# Tuning an antibody against a PqqD family protein

The target was a PqqD family protein from Candidatus Thiomargarita nelsonii, possibly a single domain of it.

Target sequence: MKTNKPSRKSDILLQEIGNEVFLYDPSKGNLHVLNPTAILVWNQCDGEHTLTEIEENLRENFQVADEIELHSDVIEIVQNFTELGVLSNNEVING

Starting antibody Fv, numbered sequentially along each chain: VH: QVQLVQSGAEVKKPGASVKVSCKASGYRFSDYTSNWVRQATGQGLEWMGGMELFNGKTGYAQKFQGRVTMTTNTAISTAYMELSSLRSEDTAVYYCVRTSSAGGLVPKNETDFPWGQGTLVTVSS VL: QSVLTQPPSASGTPGQRVTISCSGSSSNIRGYIVSWYQQLPGTAPKLLIYSNKFRASGVPDRFSGSKSGTSASLAIGGLQSEDEADYYCAAEDRRRGYLWVFGGGTRLTVL

Structure prediction before any mutation:
Amino acid sequence: MKTNKPSRKSDILLQEIGNEVFLYDPSKGNLHVLNPTAILVWNQCDGEHTLTEIEENLRENFQVADEIELHSDVIEIVQNFTELGVLSNNEVING
Amino acid sequence: QVQLVQSGAEVKKPGASVKVSCKASGYRFSDYTSNWVRQATGQGLEWMGGMELFNGKTGYAQKFQGRVTMTTNTAISTAYMELSSLRSEDTAVYYCVRTSSAGGLVPKNETDFPWGQGTLVTVSS
Amino acid sequence: QSVLTQPPSASGTPGQRVTISCSGSSSNIRGYIVSWYQQLPGTAPKLLIYSNKFRASGVPDRFSGSKSGTSASLAIGGLQSEDEADYYCAAEDRRRGYLWVFGGGTRLTVL
Repeated sequence: MKTNKPSRKSDILLQEIGNEVFLYDPSKGNLHVLNPTAILVWNQCDGEHTLTEIEENLRENFQVADEIELHSDVIEIVQNFTELGVLSNNEVING
Repeated sequence: QVQLVQSGAEVKKPGASVKVSCKASGYRFSDYTSNWVRQATGQGLEWMGGMELFNGKTGYAQKFQGRVTMTTNTAISTAYMELSSLRSEDTAVYYCVRTSSAGGLVPKNETDFPWGQGTLVTVSS
Repeated sequence: QSVLTQPPSASGTPGQRVTISCSGSSSNIRGYIVSWYQQLPGTAPKLLIYSNKFRASGVPDRFSGSKSGTSASLAIGGLQSEDEADYYCAAEDRRRGYLWVFGGGTRLTVL
């Protein structure tokens, strides 16, 4: 699925509370803590970026040695968002 | 301005416990992983365990499993390492170390792993 | 914990290039990333290299790191007297930021 472009649900909020960053899902009442990597991926889940483009954005914002493969990292993060139910109309991502 | 400041030196008897503190400043405490590393006199560095601060998950080196507990107080940006059932071979300098964000990636604007100044723990009868 | 093997000592003269090796196995280097630390006498260690090859903030570009297979290397070019120190490699759990295992250390003497 080379055109799969994950898109966050419009009612999911990204909030900073104290020293932590959360996704808040008001439909379920859940909070999910995000680390800096997941925050960048979340912000790229706008329906306009492929997984490959998200990977490229990670390499632009983080120090990643060329031999380190990030494809599975991006897939894992997007799959976690899918399992949390915070993305719209997502397909199962195969590695 | 990033600093890790540890509690002072301690002298303990065998069988006692010690709890070393590590107060962080100059960064968002929960974005990183806190590690504890010790060094006996004339010896190398030995990893004891770490905690992913954003989710509270810990991993301990097998050698210390069952004797070490790592906790935090996020409100005062402080990490703690408690080592129980002390023995003479636990005499060492204990360091806290901040490492990469959870997920293992280092942001381009955060290019250091600061170490605390070390805490000498002496275990003697 | 598994062991990373470093030579116990290394030496060079000012201006030379010195390489310190760090040898491990598939269980402690291949699936992990490598960092390097400098420790001056009586002080806490200081990060030199993280994620195999990137210099920490403030580290001169004469320090470089590399990793291949089950081995890693720290190279110090343009050797200076202040480089006399102990150097440690570490295998790092990329996903959690844990410093799983250290090498035994290499004492560098500047002649």

All structures and binding effects here were computed rather than measured.

## 1. HC F54L + LC K53Y

Heavy-chain (HC) Phe54 rested against target Val33 and Asn35, while light-chain (LC) Lys53 touched Ala65 and formed a salt bridge with Asp66. (Residues without a chain label are the target's.) Predicted binding was essentially unchanged, so the starting design remained the parent sequence.

HC Leu54 met Val33 and Leu34, and LC Tyr53 traded the salt bridge for a hydrogen bond to Asp66's backbone. Both sites seemed to allow some substitution.

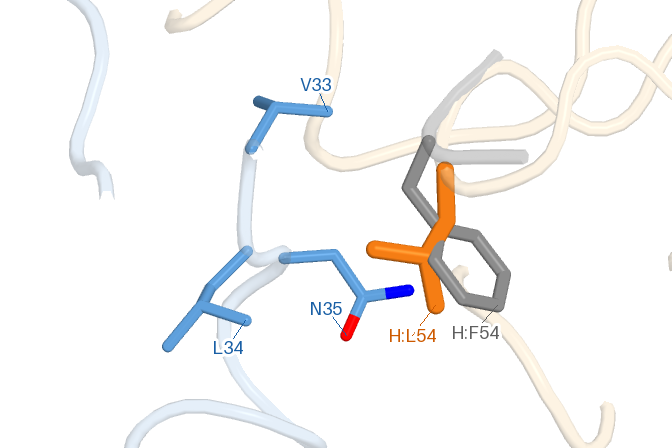
HC F54L by Val33, Leu34 and Asn35, with the old binder laid onto the new pose (old side chain gray, new orange, target blue). Each close-up shows one of several predicted models, with close polar atoms joined by dashes; the description keeps to bonds found in a majority of the models.

## 2. HC R28Y + F54S + P107Y + K108W

HC Arg28 paired with Glu16, HC Phe54 covered Val33, HC Pro107 leaned on Phe62, and HC Lys108 ran along Glu60 to Gln63. The variant came out behind in the prediction.

It could not be placed reliably on the target. Removing a salt bridge while crowding the CDR-H3 loop with aromatic rings may have contributed.

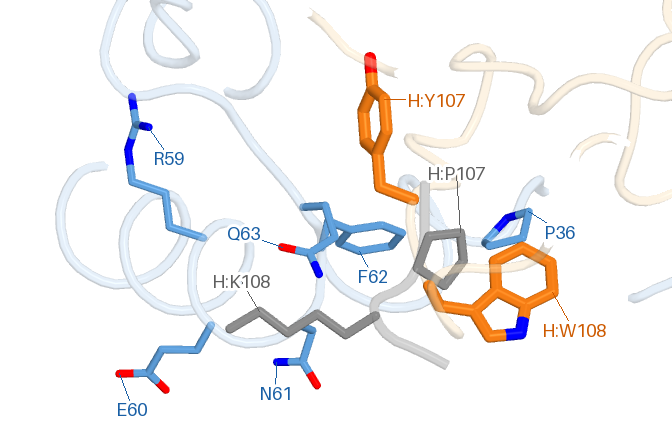
HC K108W and P107Y near Glu60 to Gln63, laid onto the earlier design's pose.

## 3. HC F54Q + T111I + LC I33L + F54L

HC Phe54 touched Val33 and Asn35, LC Ile33 met Ile68, and LC Phe54 lay across Gln63 to Ala65. HC Thr111 had no stable partner. These mutations were predicted to weaken binding.

The pose became uncertain, perhaps because both chains gave up an aromatic packing surface at once.

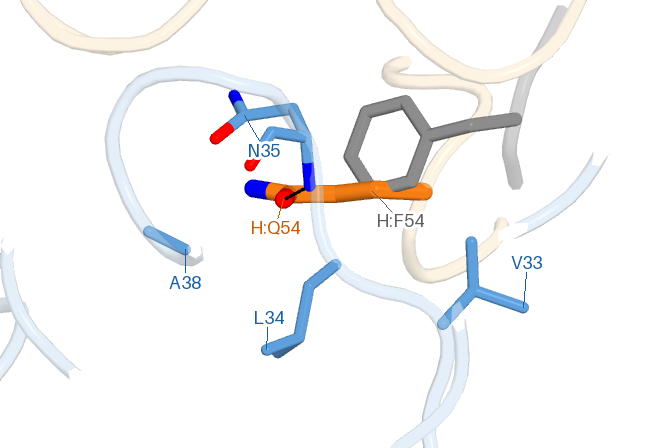
HC F54Q beside Val33, Leu34 and Asn35.

## 4. HC S30I + S101I + LC F54L + R95Y

HC Ser30 hydrogen-bonded to Glu20, HC Ser101 grazed Thr37, LC Phe54 covered Gln63 to Ala65, and LC Arg95 bridged to Asp73 and Glu76. The variant was predicted to bind worse.

No dependable complex emerged. Tyrosine cannot replace arginine's charge against an acidic helix, which was one plausible cost.

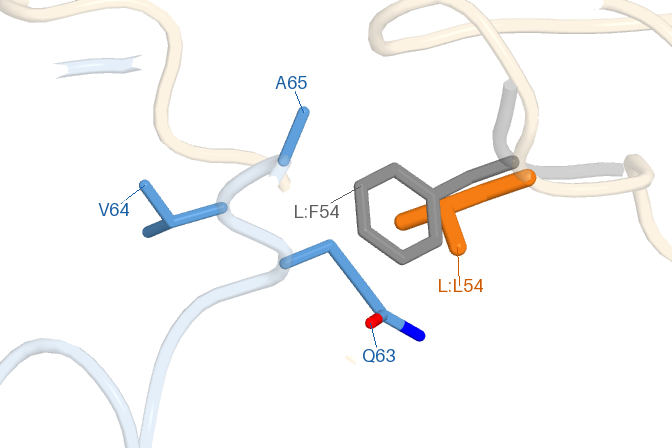
LC F54L near Gln63, Val64 and Ala65, laid onto the earlier design's pose.

## 5. HC R28K + F54L

HC Arg28 paired with Glu16 and touched Asn19, while HC Phe54 sat on Val33 and Asn35. This variant came out level in the prediction and was not kept.

HC Lys28 retained Asn19 but missed Glu16, and HC Leu54 spanned Val33 to Asn35. The Glu16 salt bridge had also vanished in variant 1, suggesting it was dispensable.

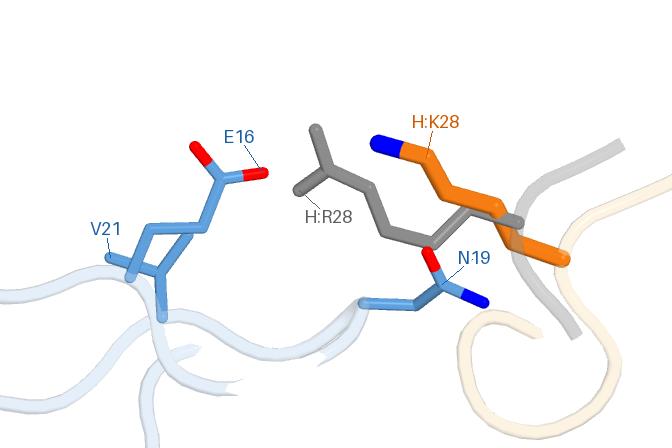
HC R28K with Glu16, Asn19 and Val21.

## 6. HC L105W + T111Q + LC N52M

HC Leu105 nestled against Thr37 and Phe62, LC Asn52 hydrogen-bonded to Glu67, and HC Thr111 made no lasting contact. The prediction put this variant behind the parent sequence.

Its position on the target was unresolved. Tryptophan may have been too wide, and methionine lacks asparagine's hydrogen-bond donor.

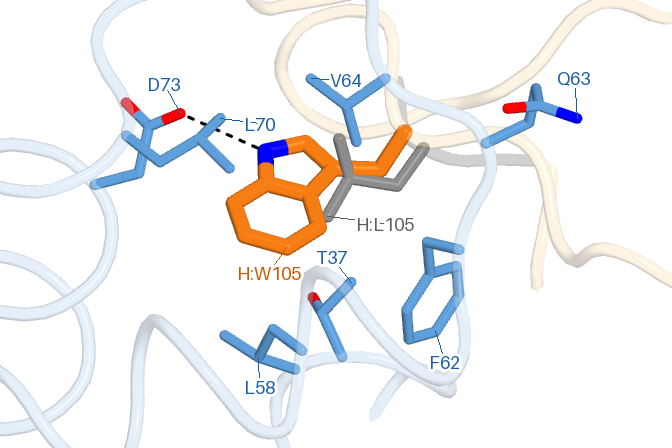
HC L105W among Thr37, Phe62, Val64 and Leu70.

## 7. HC L105T + LC K53R + F54Q

HC Leu105 contacted Thr37 and Phe62, LC Lys53 paired with Asp66, and LC Phe54 rested on Gln63 to Ala65. Binding was predicted to weaken sharply.

There was no trustworthy pose to inspect. Since arginine preserved the charge, the two hydrophobic-to-polar swaps seemed the likelier cause.

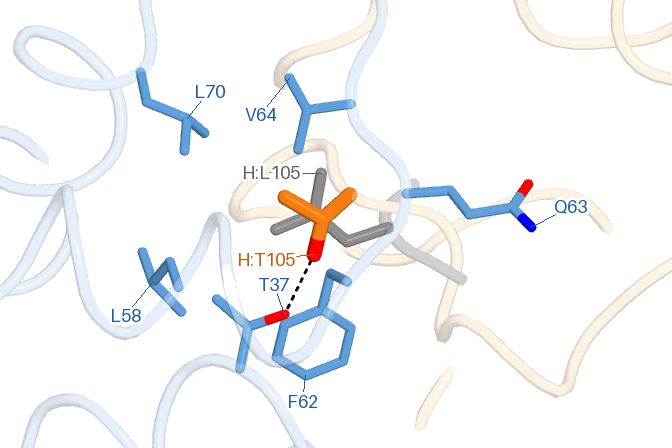
HC L105T near Thr37, Phe62 and Leu70.

## 8. HC F54Y + K108Q

HC Phe54 lay on Val33 and Asn35, while HC Lys108 followed Glu60 to Gln63, hydrogen-bonding to the target's backbone. The pair was predicted to strengthen binding, and this variant became the parent sequence.

HC Tyr54 added Leu34, and HC Gln108 bonded to the backbones of Glu60 and Phe62. Gln63 gained hydrogen bonds from HC Pro107, HC Glu110 and LC Tyr50, although HC Ser30 lost its bond to Glu20. Either mutation could have supplied the benefit.

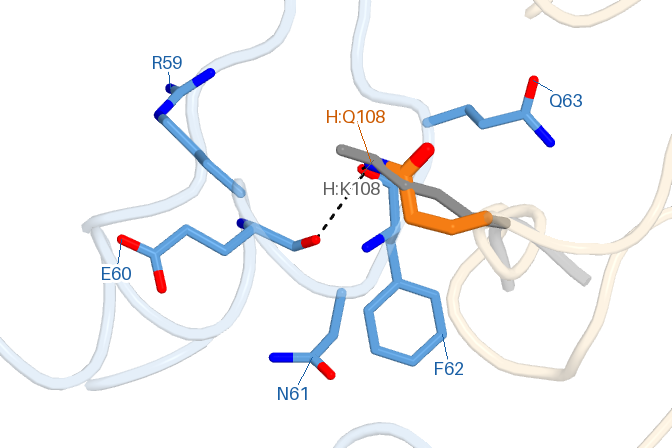
HC K108Q alongside Arg59 to Gln63.

## 9. HC Y27R + F29Y + S30G + LC N52R

HC Tyr27 and HC Phe29 brushed Asn19, HC Ser30 sat against it, and LC Asn52 bonded to Glu67. The variant fell far behind in the prediction.

The complex was too uncertain to interpret. Aromatic residues at HC 27 and 29 commonly support CDR-H1, so the loop may have lost its shape.

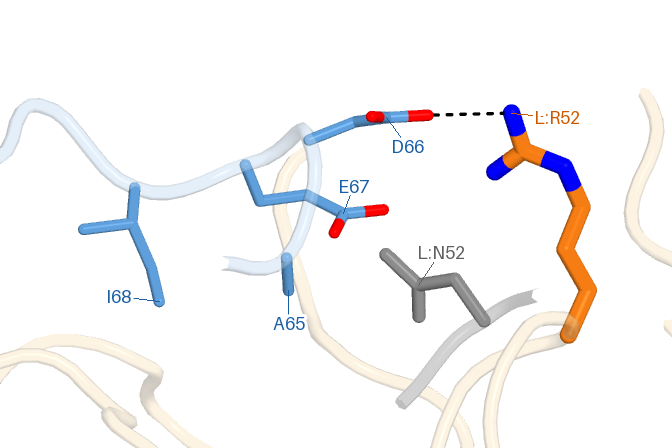
LC N52R near Asp66, Glu67 and Ile68.

## 10. HC S30T + D31F + L105Y + Q108K

HC Ser30 touched Asn19, HC Asp31 met Pro36, HC Leu105 contacted Phe62 and Leu70, and HC Gln108 bonded to the backbone around Asn61. Predicted to bind far better, this variant took over as the parent sequence.

HC Thr30 hydrogen-bonded to Asn19's backbone. HC Phe31 spread across Val21, Pro36 and Ile39, a greasy patch presumably ill suited to aspartate. HC Tyr105 settled among Thr37, Phe62, Val64, Ile68 and Leu70 and hydrogen-bonded to Asp73, while the restored HC Lys108 reached Arg59's backbone.

Variant 8's extra bonds to Gln63 disappeared, but LC Lys53 and LC Lys67 formed salt bridges with Asp66 and Glu67, respectively. The new rings offered a likely explanation, though no mutation was tested alone.

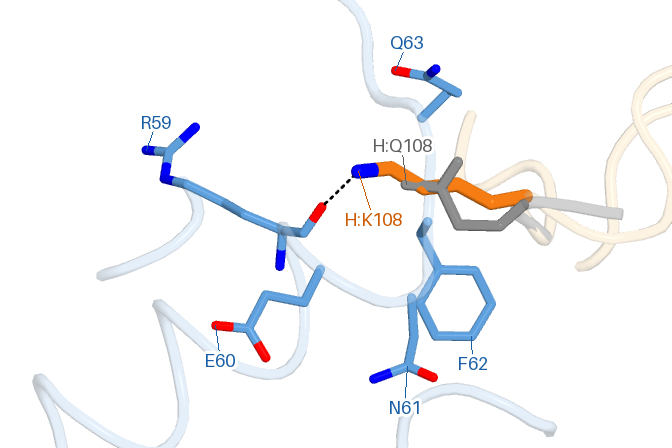
HC Q108K beside Arg59, Glu60, Asn61 and Phe62.

## 11. HC F29Y + S101V + V106N + LC F54L

HC Phe29 contacted Asn19, HC Ser101 touched Pro36, HC Val106 bonded backbone to backbone with Gln63, and LC Phe54 leaned on Gln63. The mutations were predicted to weaken binding greatly.

HC Tyr29 let go of Asn19, while the other new residues kept their partners. Elsewhere, HC Phe31 lost Val21, HC Tyr105 lost Ile68 and HC Lys108 lost Arg59, suggesting that the loops had shifted.

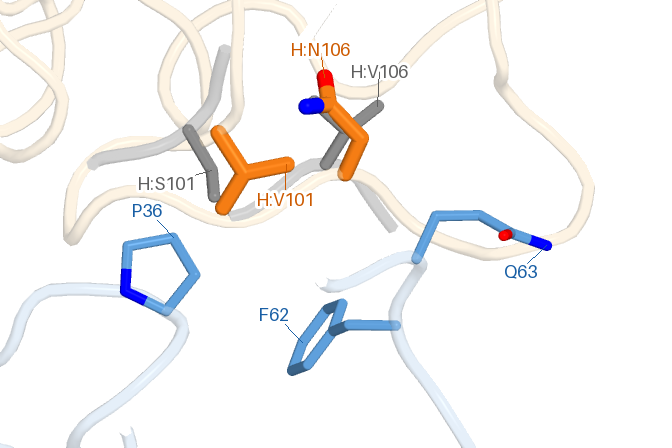
HC V106N and S101V with Pro36, Phe62 and Gln63.

## 12. HC Y105F + LC F54Y

HC Tyr105 filled the pocket around Phe62 and bonded to Asp73, while LC Phe54 touched Gln63. This variant was predicted to bind much worse.

HC Phe105 kept the hydrophobic contacts but lost Asp73, and LC Tyr54 still met Gln63. That pointed to the hydroxyl at HC 105, plausibly needed to satisfy an aspartate beside a greasy pocket. However, every variant replacing LC Phe54 had also fallen behind, so both mutations remained suspects.

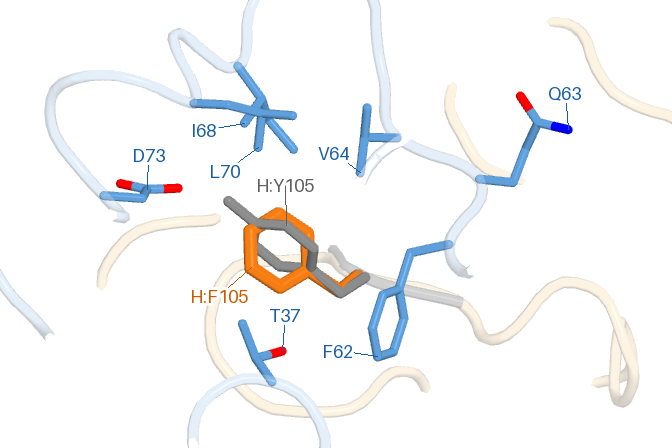
HC Y105F with Phe62, Ile68, Leu70 and Asp73.

## 13. HC Y105Q + LC K53H + R94I

HC Tyr105 occupied its pocket, LC Lys53 paired with Asp66, and LC Arg94 touched Ile68 and bridged to Asp73. The combination came out behind in the prediction.

HC Gln105 bonded to Thr37 and met Phe62 but left the remaining pocket residues uncovered. LC His53 only skimmed Asp66, and LC Ile94 lay against Glu67 and Ile68. Reduced packing and lost salt bridges probably outweighed the new hydrogen bond.

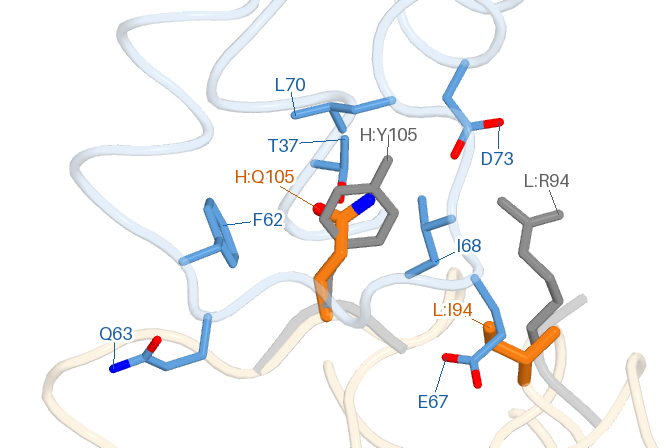
HC Y105Q and LC R94I near Thr37, Phe62, Ile68 and Asp73.

## 14. HC F31W + V106F

HC Phe31 covered Val21, Pro36 and Ile39, and HC Val106 held Gln63 through its backbone. The prediction left this variant well behind the parent sequence.

HC Trp31 reached only Pro36, while HC Phe106 kept the backbone bond without gaining anything. The larger indole probably could not sit where the phenyl ring had.

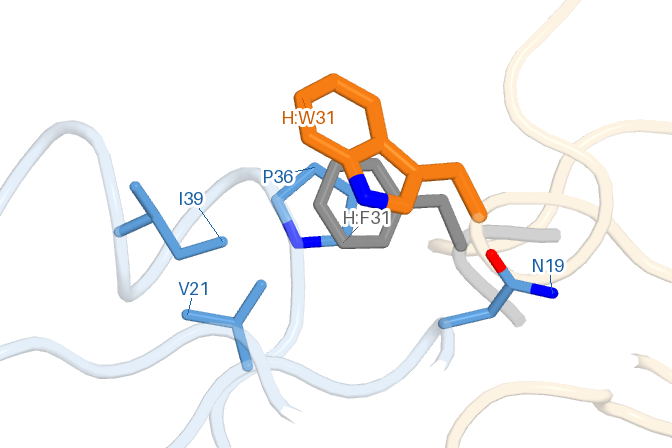
HC F31W by Val21, Pro36 and Ile39.

## 15. HC Y54W + LC I33W + Y50H

HC Tyr54 spanned Val33 to Asn35, LC Ile33 touched Ala65, and LC Tyr50 rested on Gln63. Together, the mutations were predicted to weaken binding substantially.

HC Trp54 lost Leu34, LC Trp33 bonded to Glu69 instead of meeting Ala65, and LC His50 kept Gln63. Despite some new light-chain packing, HC Tyr105 lost Thr37 and Ile68, and LC Asn52 lost Glu67. The added bulk may have nudged the antibody out of position.

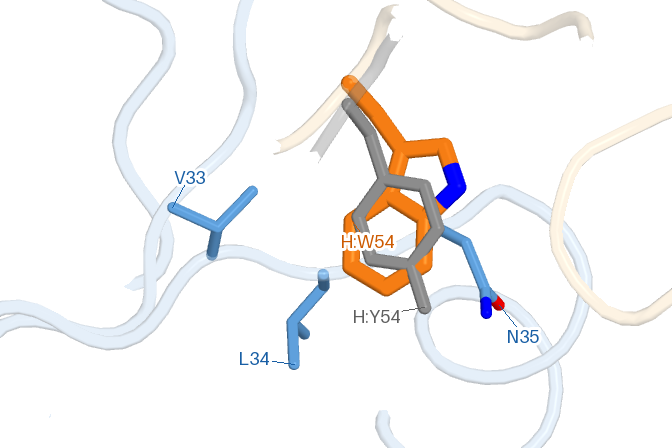
HC Y54W against Val33, Leu34 and Asn35.

## 16. HC Y105P + N109T + LC N52D + E92Q

HC Tyr105 sat between Phe62 and Asp73, and LC Asn52 bonded to Glu67. Neither HC Asn109 nor LC Glu92 held a steady contact. Predicted binding was far worse.

No clear binding mode remained. Proline could hardly fill the pocket, and LC Asp52 would likely repel Glu67.

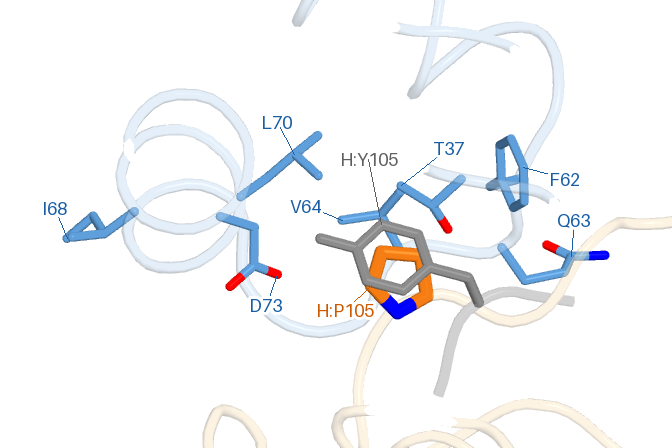
HC Y105P near Phe62, Leu70 and Asp73.

## 17. HC Y105R + LC I33R + N52F + R95G

HC Tyr105 lay in the Phe62 pocket, LC Ile33 met Ala65, LC Asn52 bonded to Glu67, and LC Arg95 paired with Asp73 and Glu76. The variant trailed by a wide margin in the prediction.

Its placement was unreliable. Arginine at HC 105 would put charge among hydrophobic residues, while the mutations at LC 52 and 95 removed partners for the target's acids.

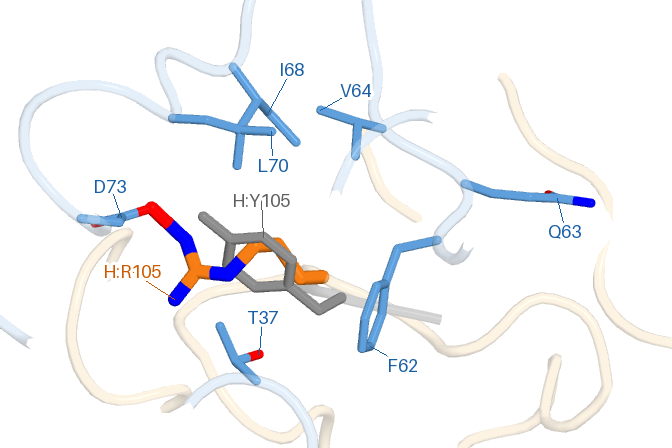
HC Y105R with Phe62, Val64, Leu70 and Asp73.

## 18. HC S100A + S101G + LC N28K

HC Ser101 touched Pro36, whereas HC Ser100 and LC Asn28 had no consistent target contact. This variant came out ahead in the prediction and became the parent sequence.

None of the new residues steadily touched the target, so contacts did not explain the gain. Smaller side chains may have let CDR-H3 settle, consistent with the setbacks in variants carrying isoleucine or valine at HC 101.

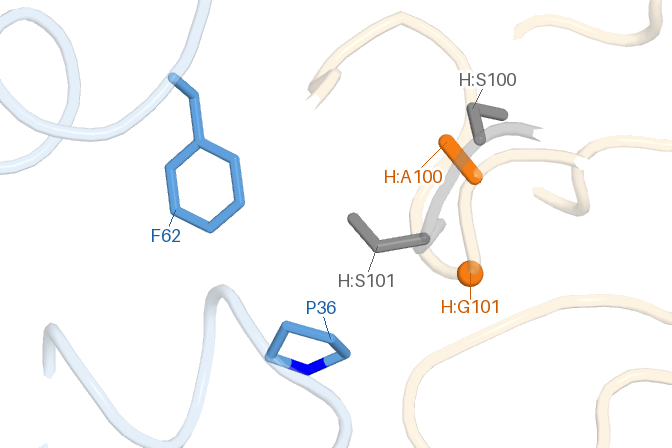
HC S101G and S100A near Pro36 and Phe62.

## What this target wants

Variant 18 was the best design, with a confidently modelled interface and far better predicted binding than the start. It carried HC S30T + D31F + F54Y + S100A + S101G + L105Y and LC N28K.

Final sequence: VH: QVQLVQSGAEVKKPGASVKVSCKASGYRFTFYTSNWVRQATGQGLEWMGGMELYNGKTGYAQKFQGRVTMTTNTAISTAYMELSSLRSEDTAVYYCVRTAGAGGYVPKNETDFPWGQGTLVTVSS VL: QSVLTQPPSASGTPGQRVTISCSGSSSKIRGYIVSWYQQLPGTAPKLLIYSNKFRASGVPDRFSGSKSGTSASLAIGGLQSEDEADYYCAAEDRRRGYLWVFGGGTRLTVL

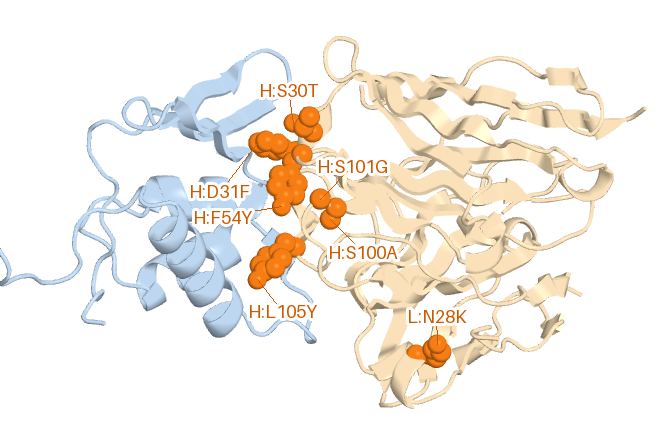
The final complex, with the target pale blue, the binder pale orange and side chains that differ from the start as orange spheres.

The predictions favored well-fitted aromatic rings: tyrosine at HC 105, reaching through the Phe62 pocket to Asp73, and phenylalanine at HC 31, over Val21, Pro36 and Ile39. HC 54 suited tyrosine, though phenylalanine and leucine also served. Around these, the best design used threonine at HC 30 for Asn19, small residues at HC 100 and 101, and backbone bonds from HC Val106 and HC Lys108 to Gln63 and Asn61.

On the light chain, the predictions favored keeping LC Phe54 against Gln63 and meeting the target's acids with hydrogen-bond donors or positive charges. LC Asn52 and LC Lys67 engaged Glu67, LC Lys53 met Asp66, and LC Arg95 paired with Asp73 and Glu76.

Because mutations came in groups, individual blame remained an inference. Still, the predictions argued against tryptophan at the packing sites, small polar residues at HC 54 or 105, branched side chains at HC 101, and replacing HC Phe29, LC Asn52 or LC Phe54.